The nanobody in this exercise covers a face of a DUF5666 domain-containing protein from Alphaproteobacteria. That face is made of β-strands and neighbouring loops, where arginines and other polar residues mix with small and hydrophobic side chains.

Target sequence: MTTKSMFLGALLALTMTPVLAQGSNAINVSGTVDKIDANSLVITVDSGTPQTFALSPNLVVLQNKAATLADIKPNDFVASAAVPKEDGKLHSTELRIFPEALRGLGEGQRPMNDARQQTMTNATVTGAAVVNGSNNIKVKFAGGESELVLDPGVPVTRIDAADKSLLKSGVKVRAQGVRGADGAAITRITILQ

Starting nanobody: QVQLQESGGGLVQAGGSLRLSCAVSGSISRINFMDWYRQAPGKQRELVASLARSGSTIYADSVKGRFTITRDNAKNTVYLQMNSLKPEDTAVYYCHAFQYGVDSLLDTDDYWGQGTQVTVSS

Modelled complex:
């Protein structure tokens, strides 16, 4: 009666493999659109392999566009990365104007854990003034207020809603969604430019 | 995808000058910062100089007034001019590029060169 203990190890090895699906259900992929129809998207990712994703019925298509400091208006919801400078103020390094549908996304102010001590601020614009050739933008968010200095040359972009019909073959995109039992369902597509 | 290649390192006497170059290629239109880092033996890598797209600069206190970061957009090249060099400036110097993600400023990308040795003799 010699062999009974040695196979319990094989049984344990079998049980150790089934839970590989404990990771995040979030999907983030970048690639080139092969085709899109009412319910699905086929994209070729950086690895060169076509992948098929289901589309959420609540799909949002977005497009980033260049903008200027003059495009920033009171009551806009904006996202800005900024660095502290010796004047004691946060100087924006890039600012993005959000569409109304994304108002409140990531609202607040927090460090970015970066060697430049960058701070991320997502907030509503409450006012602006020109000071020494720079636009000083006042913002509010839940729990606080802040001021962002936008020196000349700081990149400003606008995020606009886009029509799904722009997702033709050859268009470069970033697709975001959730992975479920029936495969990934894409909830947001951003057209890259 | 950004590729970085440093050059210009070498041996120099204390008090001397050296200019490092970093050739930048690939998808460069979205780079938000070009940086120089350095790492001396047994020490952590540290930021030396940073150049934003706006032209704004940041320098470590230890090099302020002696080092200057610049760029030549026609050549897609970033430079570090190092003057009044000291033995404590001896390190491997790394070119670095930083960019924000397309749909979130929190989805950042970092690109590193292979490094170039700078040795300052007394």
């Amino acid at each position: 009666m010699t062999t009974k203990s040695m196979f319990l190890g094989a049984l344990l090895a079998l049980t150790m493999t089934p839970v590989l699906a404990q990771g995040s259900n979030a999907i983030n992929v970048s690639g080139t659109v092969d085709k899109i129809d009412a319910n699905s998207l086929v994209i070729t990712v950086d690895s060169g392999t076509p992948q098929t994703f289901a589309l959420s019925p609540n799909l949002v298509v977005l497009q980033n566009k260049a903008a200027t400091l003059a495009d920033i208006k009171p009551n806009d919801f904006v996202a800005s990365a900024a660095v502290p400078k010796e004047d004691g103020k946060l100087h924006s390094t890039e600012l993005r104007i959000f569409p109304e549908a994304l108002r409140g996304l990531g609202e607040g102010q927090r460090p970015m854990n970066d060697a430049r001590q960058q701070t991320m601020t997502n907030a509503t614009v409450t006012g602006a003034a020109v000071v020494n050739g720079s636009n000083n933008i006042k913002v509010k968010f839940a729990g606080g207020e802040s001021e962002l200095v936008l020196d000349p040359g700081v990149p400003v972009t606008r995020i606009d809603a886009a029509d799904k019909s722009l997702l033709k073959s050859g268009v470069k995109v970033r697709a975001q969604g959730v992975r479920g039992a029936d495969g990934a369902a894409i909830t947001r597509i951003t057209i890259l430019q | 995808q950004v590729q970085l290649q440093e050059s210009g390192g070498g041996l120099v006497q204390a008090g001397g000058s050296l200019r490092l170059s970093c050739a930048v290629s690939g998808s460069i239109s979205r780079i938000n910062f070009m940086d120089w880092y350095r790492q001396a033996p047994g020490k952590q890598r540290e930021l030396v100089a940073s150049l934003a797209r706006s032209g704004s600069t940041i320098y470590a206190d230890s090099v302020k007034g002696r080092f200057t970061i610049t760029r030549d957009n026609a050549k897609n090249t970033v430079y570090l001019q190092m003057n009044s060099l000291k033995p404590e400036d001896t390190a491997v110097y790394y070119c670095h590029a930083f960019q924000y993600g397309v749909d979130s400023l929190l989805d950042t990308d970092d690109y590193w060169g292979q490094g170039t040795q700078v040795t300052v003799s007394s």

Residues are numbered sequentially along each chain, not by an antibody scheme. Every structure and change in binding here comes from computation, not from the lab.

## Design 1: position 33

In CDR1, the binder's Phe33 rests against target Thr93, Arg116 and Gln118. If you mutate phenylalanine 33 to glutamine, what do you anticipate for binding?

A large predicted decline, with no reliable bound structure. The broad ring probably supplies a snug surface that a flexible amide cannot replace.

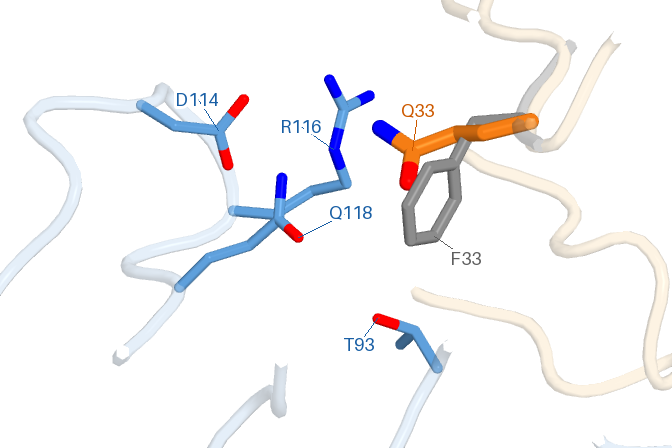
Phenylalanine 33 to glutamine, overlaid on the earlier pose near target Thr93, Arg116 and Gln118, with the old side chain gray, the new one orange and target residues blue. Here and below, any dashes link polar atoms that lie close in one sampled model; a bond that most other predictions lack is treated as absent in the text.

## Design 2: position 35

The binder's Asp35, also in CDR1, forms a salt bridge with target Arg116. Does aspartate 35 to leucine make a better, worse or equivalent binder?

A far worse one, by prediction, and the nanobody cannot be placed with confidence. Leucine is similar in size but uncharged, so it likely leaves the arginine without a partner.

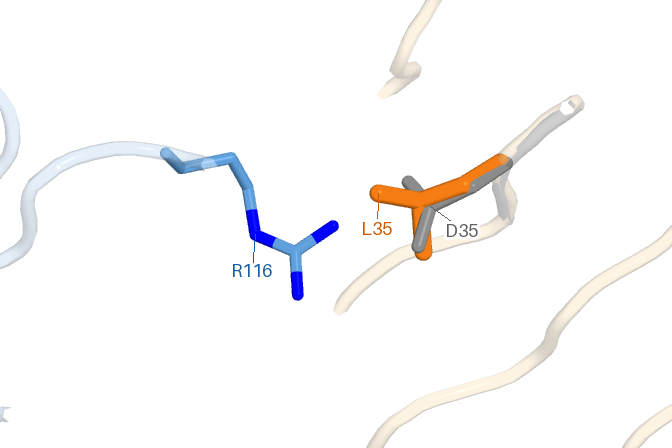
Aspartate 35 to leucine, overlaid on the earlier pose beside target Arg116.

## Design 3: position 105

The binder's Leu105, in CDR3, lies against target Ala79, Ser80, Ala81, Glu94, Arg96 and Met120. Would leucine 105 to methionine outcompete the best design so far?

Yes, it is predicted to, and this mutation is carried forward. Methionine keeps those neighbours except Ser80 and Ala81. The pose shifts: binder Asp103 gains a backbone hydrogen bond to target Arg96, although binder Arg30 nears that like charge and binder Leu106 leaves target Met112 and Met120. An unbranched, flexible side chain may let the loop settle more comfortably.

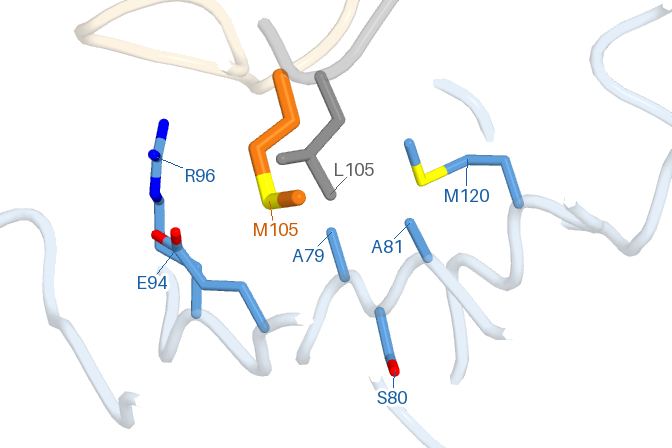
Leucine 105 to methionine among target Ala79, Glu94, Arg96 and Met120.

## Design 4: position 104

The binder's Ser104, in CDR3, only grazes target Ala79, Arg96, Phe98 and Leu105. Is serine 104 to glycine expected to keep, gain or lose binding?

It is expected to lose a great deal. Glycine brushes target Arg96, Met120 and Asn122, and the pose moves. Binder Asp107 gains a hydrogen bond to target Asn28, but those from binder Asn32 to target Glu94 and from the binder's Val102 backbone to target Arg96 disappear. Serine may help hold the loop's shape, which glycine would loosen.

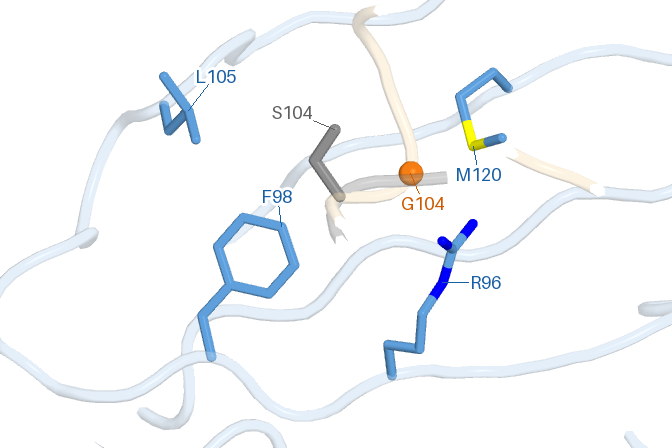
Serine 104 to glycine near target Arg96, Phe98, Leu105 and Met120.

## Design 5: position 98

The binder's Phe98, in CDR3, leans on target Arg116. What would you anticipate from phenylalanine 98 to aspartate?

A steep drop in predicted binding, and no dependable model of the complex. An acid near arginine sounds attractive, but this arginine already pairs with binder Asp35 and probably benefits more from an aromatic face.

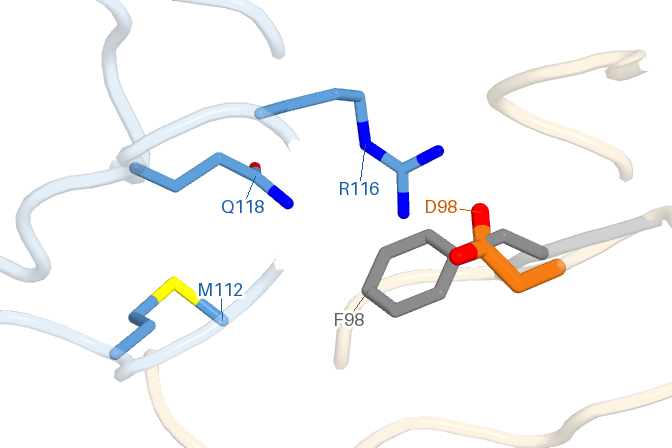
Phenylalanine 98 to aspartate, overlaid on the earlier pose near target Met112, Arg116 and Gln118.

## Design 6: position 105

The binder's Met105 sits against target Ala79, Glu94, Arg96 and Met120. How does methionine 105 to isoleucine rate: better, worse or equivalent?

Far worse in the prediction, with no trustworthy pose. Since both leucine and methionine fit, hydrophobicity alone seems insufficient. Isoleucine branches right beside the backbone, which may crowd the site.

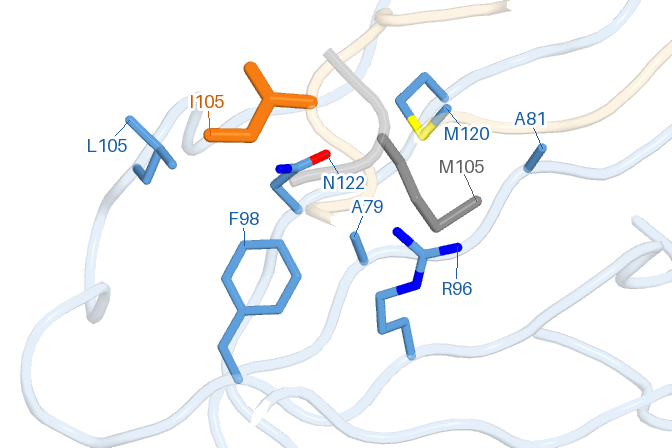
Methionine 105 to isoleucine, overlaid on the earlier pose near target Ala79, Ala81, Arg96 and Met120.

## Design 7: position 50

The binder's Ser50, in CDR2, makes only light contact with target Arg116. Would serine 50 to lysine beat the best design so far?

No, it is predicted to lose by a wide margin, and its placement is uncertain. Lysine likely brings both excess bulk and a repelling charge to the arginine's surroundings.

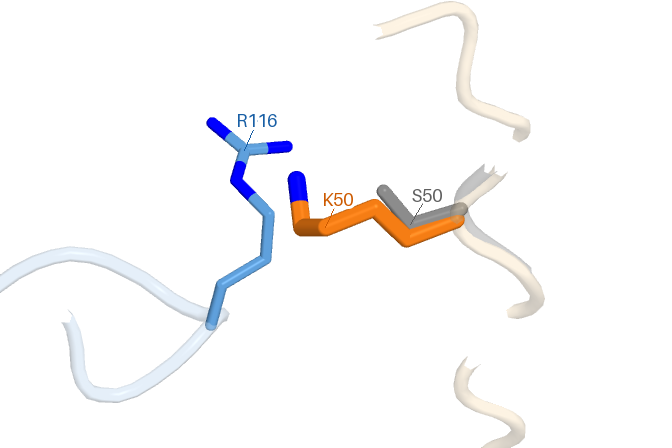
Serine 50 to lysine, overlaid on the earlier pose beside target Arg116.

## Design 8: position 109

The binder's Asp109, in CDR3, just reaches target Arg174. Should aspartate 109 to tryptophan keep, gain or lose binding?

It is predicted to keep about the same binding, and is not adopted. The ring lies against target Lys4 and Arg174, but these flexible, probably exposed side chains seem to offer little reward.

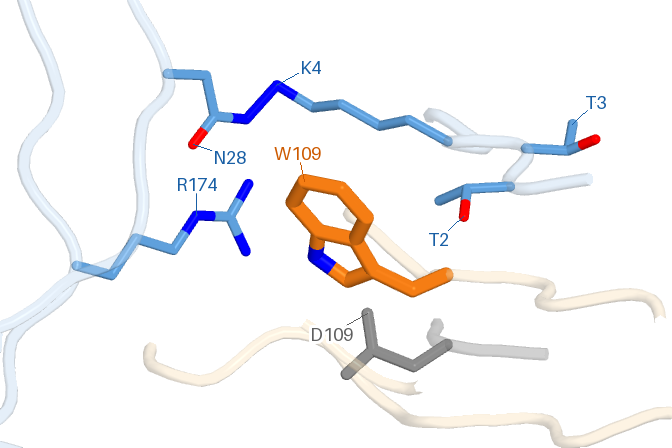
Aspartate 109 to tryptophan near target Thr2, Lys4, Asn28 and Arg174.

## Design 9: position 109

Starting again from the binder's Asp109 and its faint contact with target Arg174, what do you anticipate from aspartate 109 to glutamate?

Essentially no predicted change, so aspartate stays. Glutamate touches target Thr2 instead. With such different side chains faring alike, this looks like a tolerant edge of the interface.

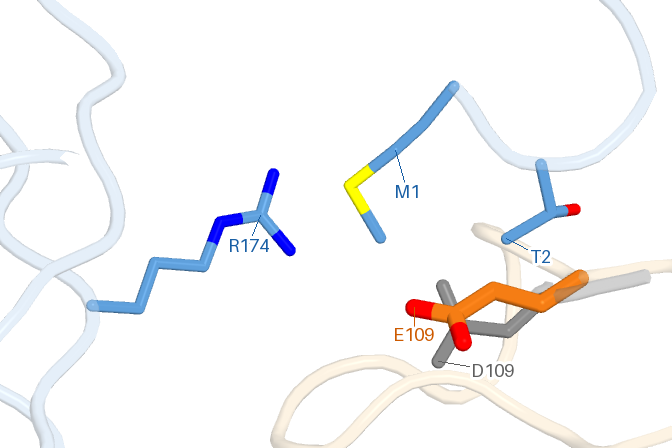
Aspartate 109 to glutamate near target Met1, Thr2 and Arg174.

## Design 10: position 102

In CDR3, the binder's Val102 hydrogen-bonds through its backbone to target Asn64 and Arg96, and nestles against Asn64, Thr190 and Leu192. Is valine 102 to asparagine better, worse or equivalent?

Worse, according to the prediction. The backbone bonds and the Leu192 contact survive, but the close fit against Asn64 and Thr190 does not. Valine's compact, nonpolar shape probably suits this spot better than an amide.

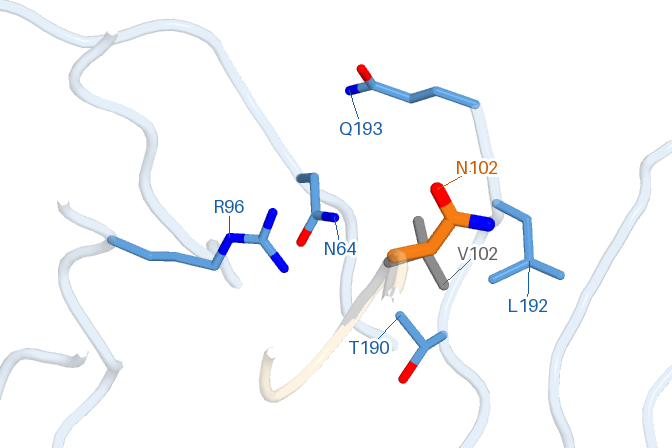
Valine 102 to asparagine among target Asn64, Arg96, Thr190 and Leu192.

## Design 11: position 35

The binder's Asp35 pairs with target Arg116. Would aspartate 35 to glutamate outcompete the best design so far?

No, it is predicted to fall far behind, without a convincing bound structure. The charge is unchanged, so the extra length is the likely problem. Taken with the leucine design, this suggests that the salt bridge needs both the charge and the short reach of aspartate.

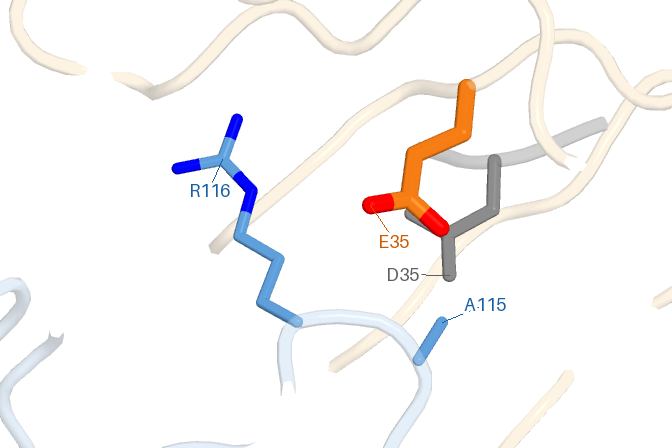
Aspartate 35 to glutamate near target Ala115 and Arg116.

## Design 12: position 103

The binder's Asp103, in CDR3, touches target Thr190 and makes a backbone hydrogen bond to Arg96. Is aspartate 103 to isoleucine likely to keep, gain or lose binding?

It is predicted to gain, and joins Met105 in the best design so far. Isoleucine retains both contacts and adds target Leu62 and Ile159. As the pose shifts, binder Leu106 returns to target Met112 and Met120, while binder Asp107 loses its salt bridge with target Arg174. Covering this hydrophobic patch probably outweighs that loss.

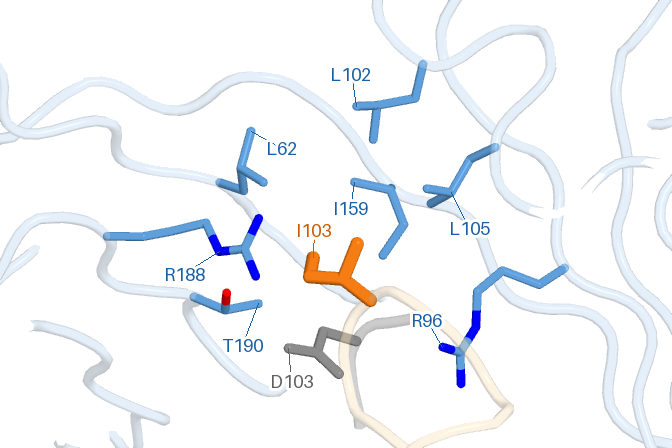
Aspartate 103 to isoleucine among target Leu62, Arg96, Ile159 and Thr190.

## Design 13: position 108

The binder's Thr108, in CDR3, skims target Met112. What outcome would you anticipate for threonine 108 to serine?

A decline in predicted binding. Serine makes no lasting contact with the target. So faint a contact hardly explains the result, and threonine's methyl group may also help shape the loop.

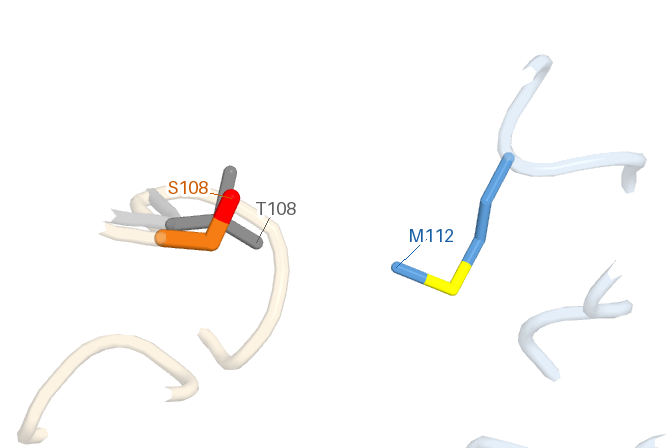
Threonine 108 to serine near target Met112.

## Design 14: position 103

The binder's Ile103 fits against target Leu62, Ile159 and Thr190, with its backbone bonded to Arg96. Is isoleucine 103 to valine better, worse or equivalent?

About equivalent by prediction, so isoleucine stays. Valine trades Ile159 for target Arg188 and keeps the rest, while binder Leu106 slips off target Met112. Either branched hydrophobic residue seems able to cover the patch.

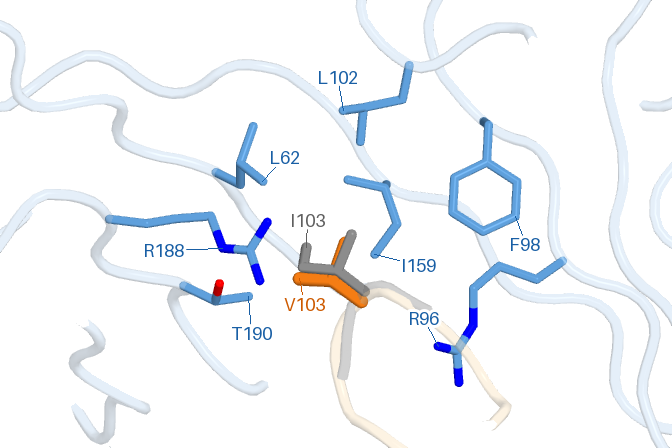
Isoleucine 103 to valine among target Leu62, Arg96, Ile159, Arg188 and Thr190.

## Design 15: position 105

The binder's Met105 is bordered by target Ala79, Glu94, Arg96 and Met120. Would methionine 105 to histidine win against the best design so far?

No, its predicted binding is far weaker, and no credible pose emerges. A rigid, polar ring probably cannot follow the space that methionine and leucine occupy.

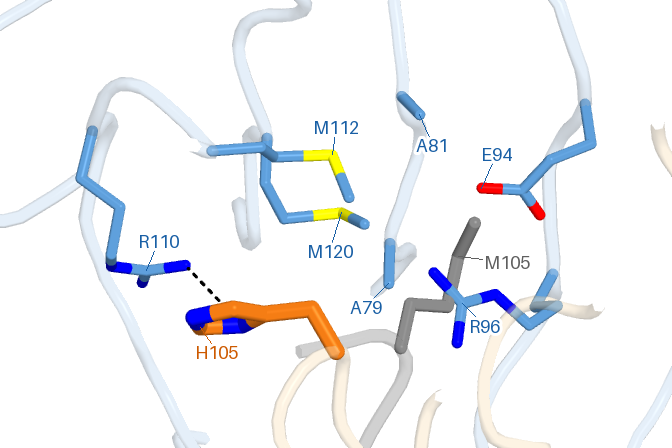
Methionine 105 to histidine near target Ala79, Glu94, Arg96 and Met120.

## What the target wants

The best design overall is design 12, which combines leucine 105 to methionine with aspartate 103 to isoleucine. Its interface is modelled with confidence, and its predicted binding is far better than that of the starting nanobody.

Final sequence: QVQLQESGGGLVQAGGSLRLSCAVSGSISRINFMDWYRQAPGKQRELVASLARSGSTIYADSVKGRFTITRDNAKNTVYLQMNSLKPEDTAVYYCHAFQYGVISMLDTDDYWGQGTQVTVSS

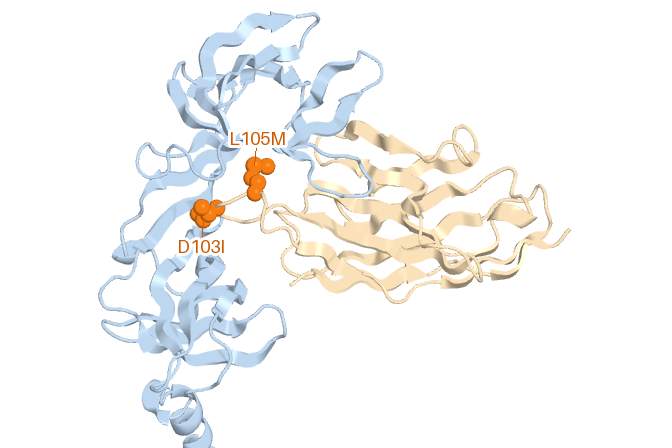
The final complex, with the target pale blue, the binder pale orange and the side chains that differ from the start as orange spheres.

Around target Arg116, the predictions favor keeping the binder's aromatic Phe33 and Phe98, the short acid Asp35 and the small Ser50. Binder Asn32 and Tyr100 also make hydrogen bonds, to target Glu94 and to Thr93 and Gln118 respectively, but were never varied.

Along the target's strands, the predictions favor a largely hydrophobic stretch of CDR3 whose backbone bonds to target Asn64 and Arg96. That means valine at binder position 102, isoleucine or valine at 103 against target Leu62, and flexible methionine at 105. Serine at 104 and threonine at 108 are worth keeping despite their light contacts, whereas 109 tolerates variety.

The changes to avoid, on these predictions, are losing the rings at binder positions 33 and 98, altering the charge or length at 35, and placing a long, positive side chain at 50. Polar residues at 102 and 103, glycine at 104, and isoleucine or histidine at 105 are also disfavored.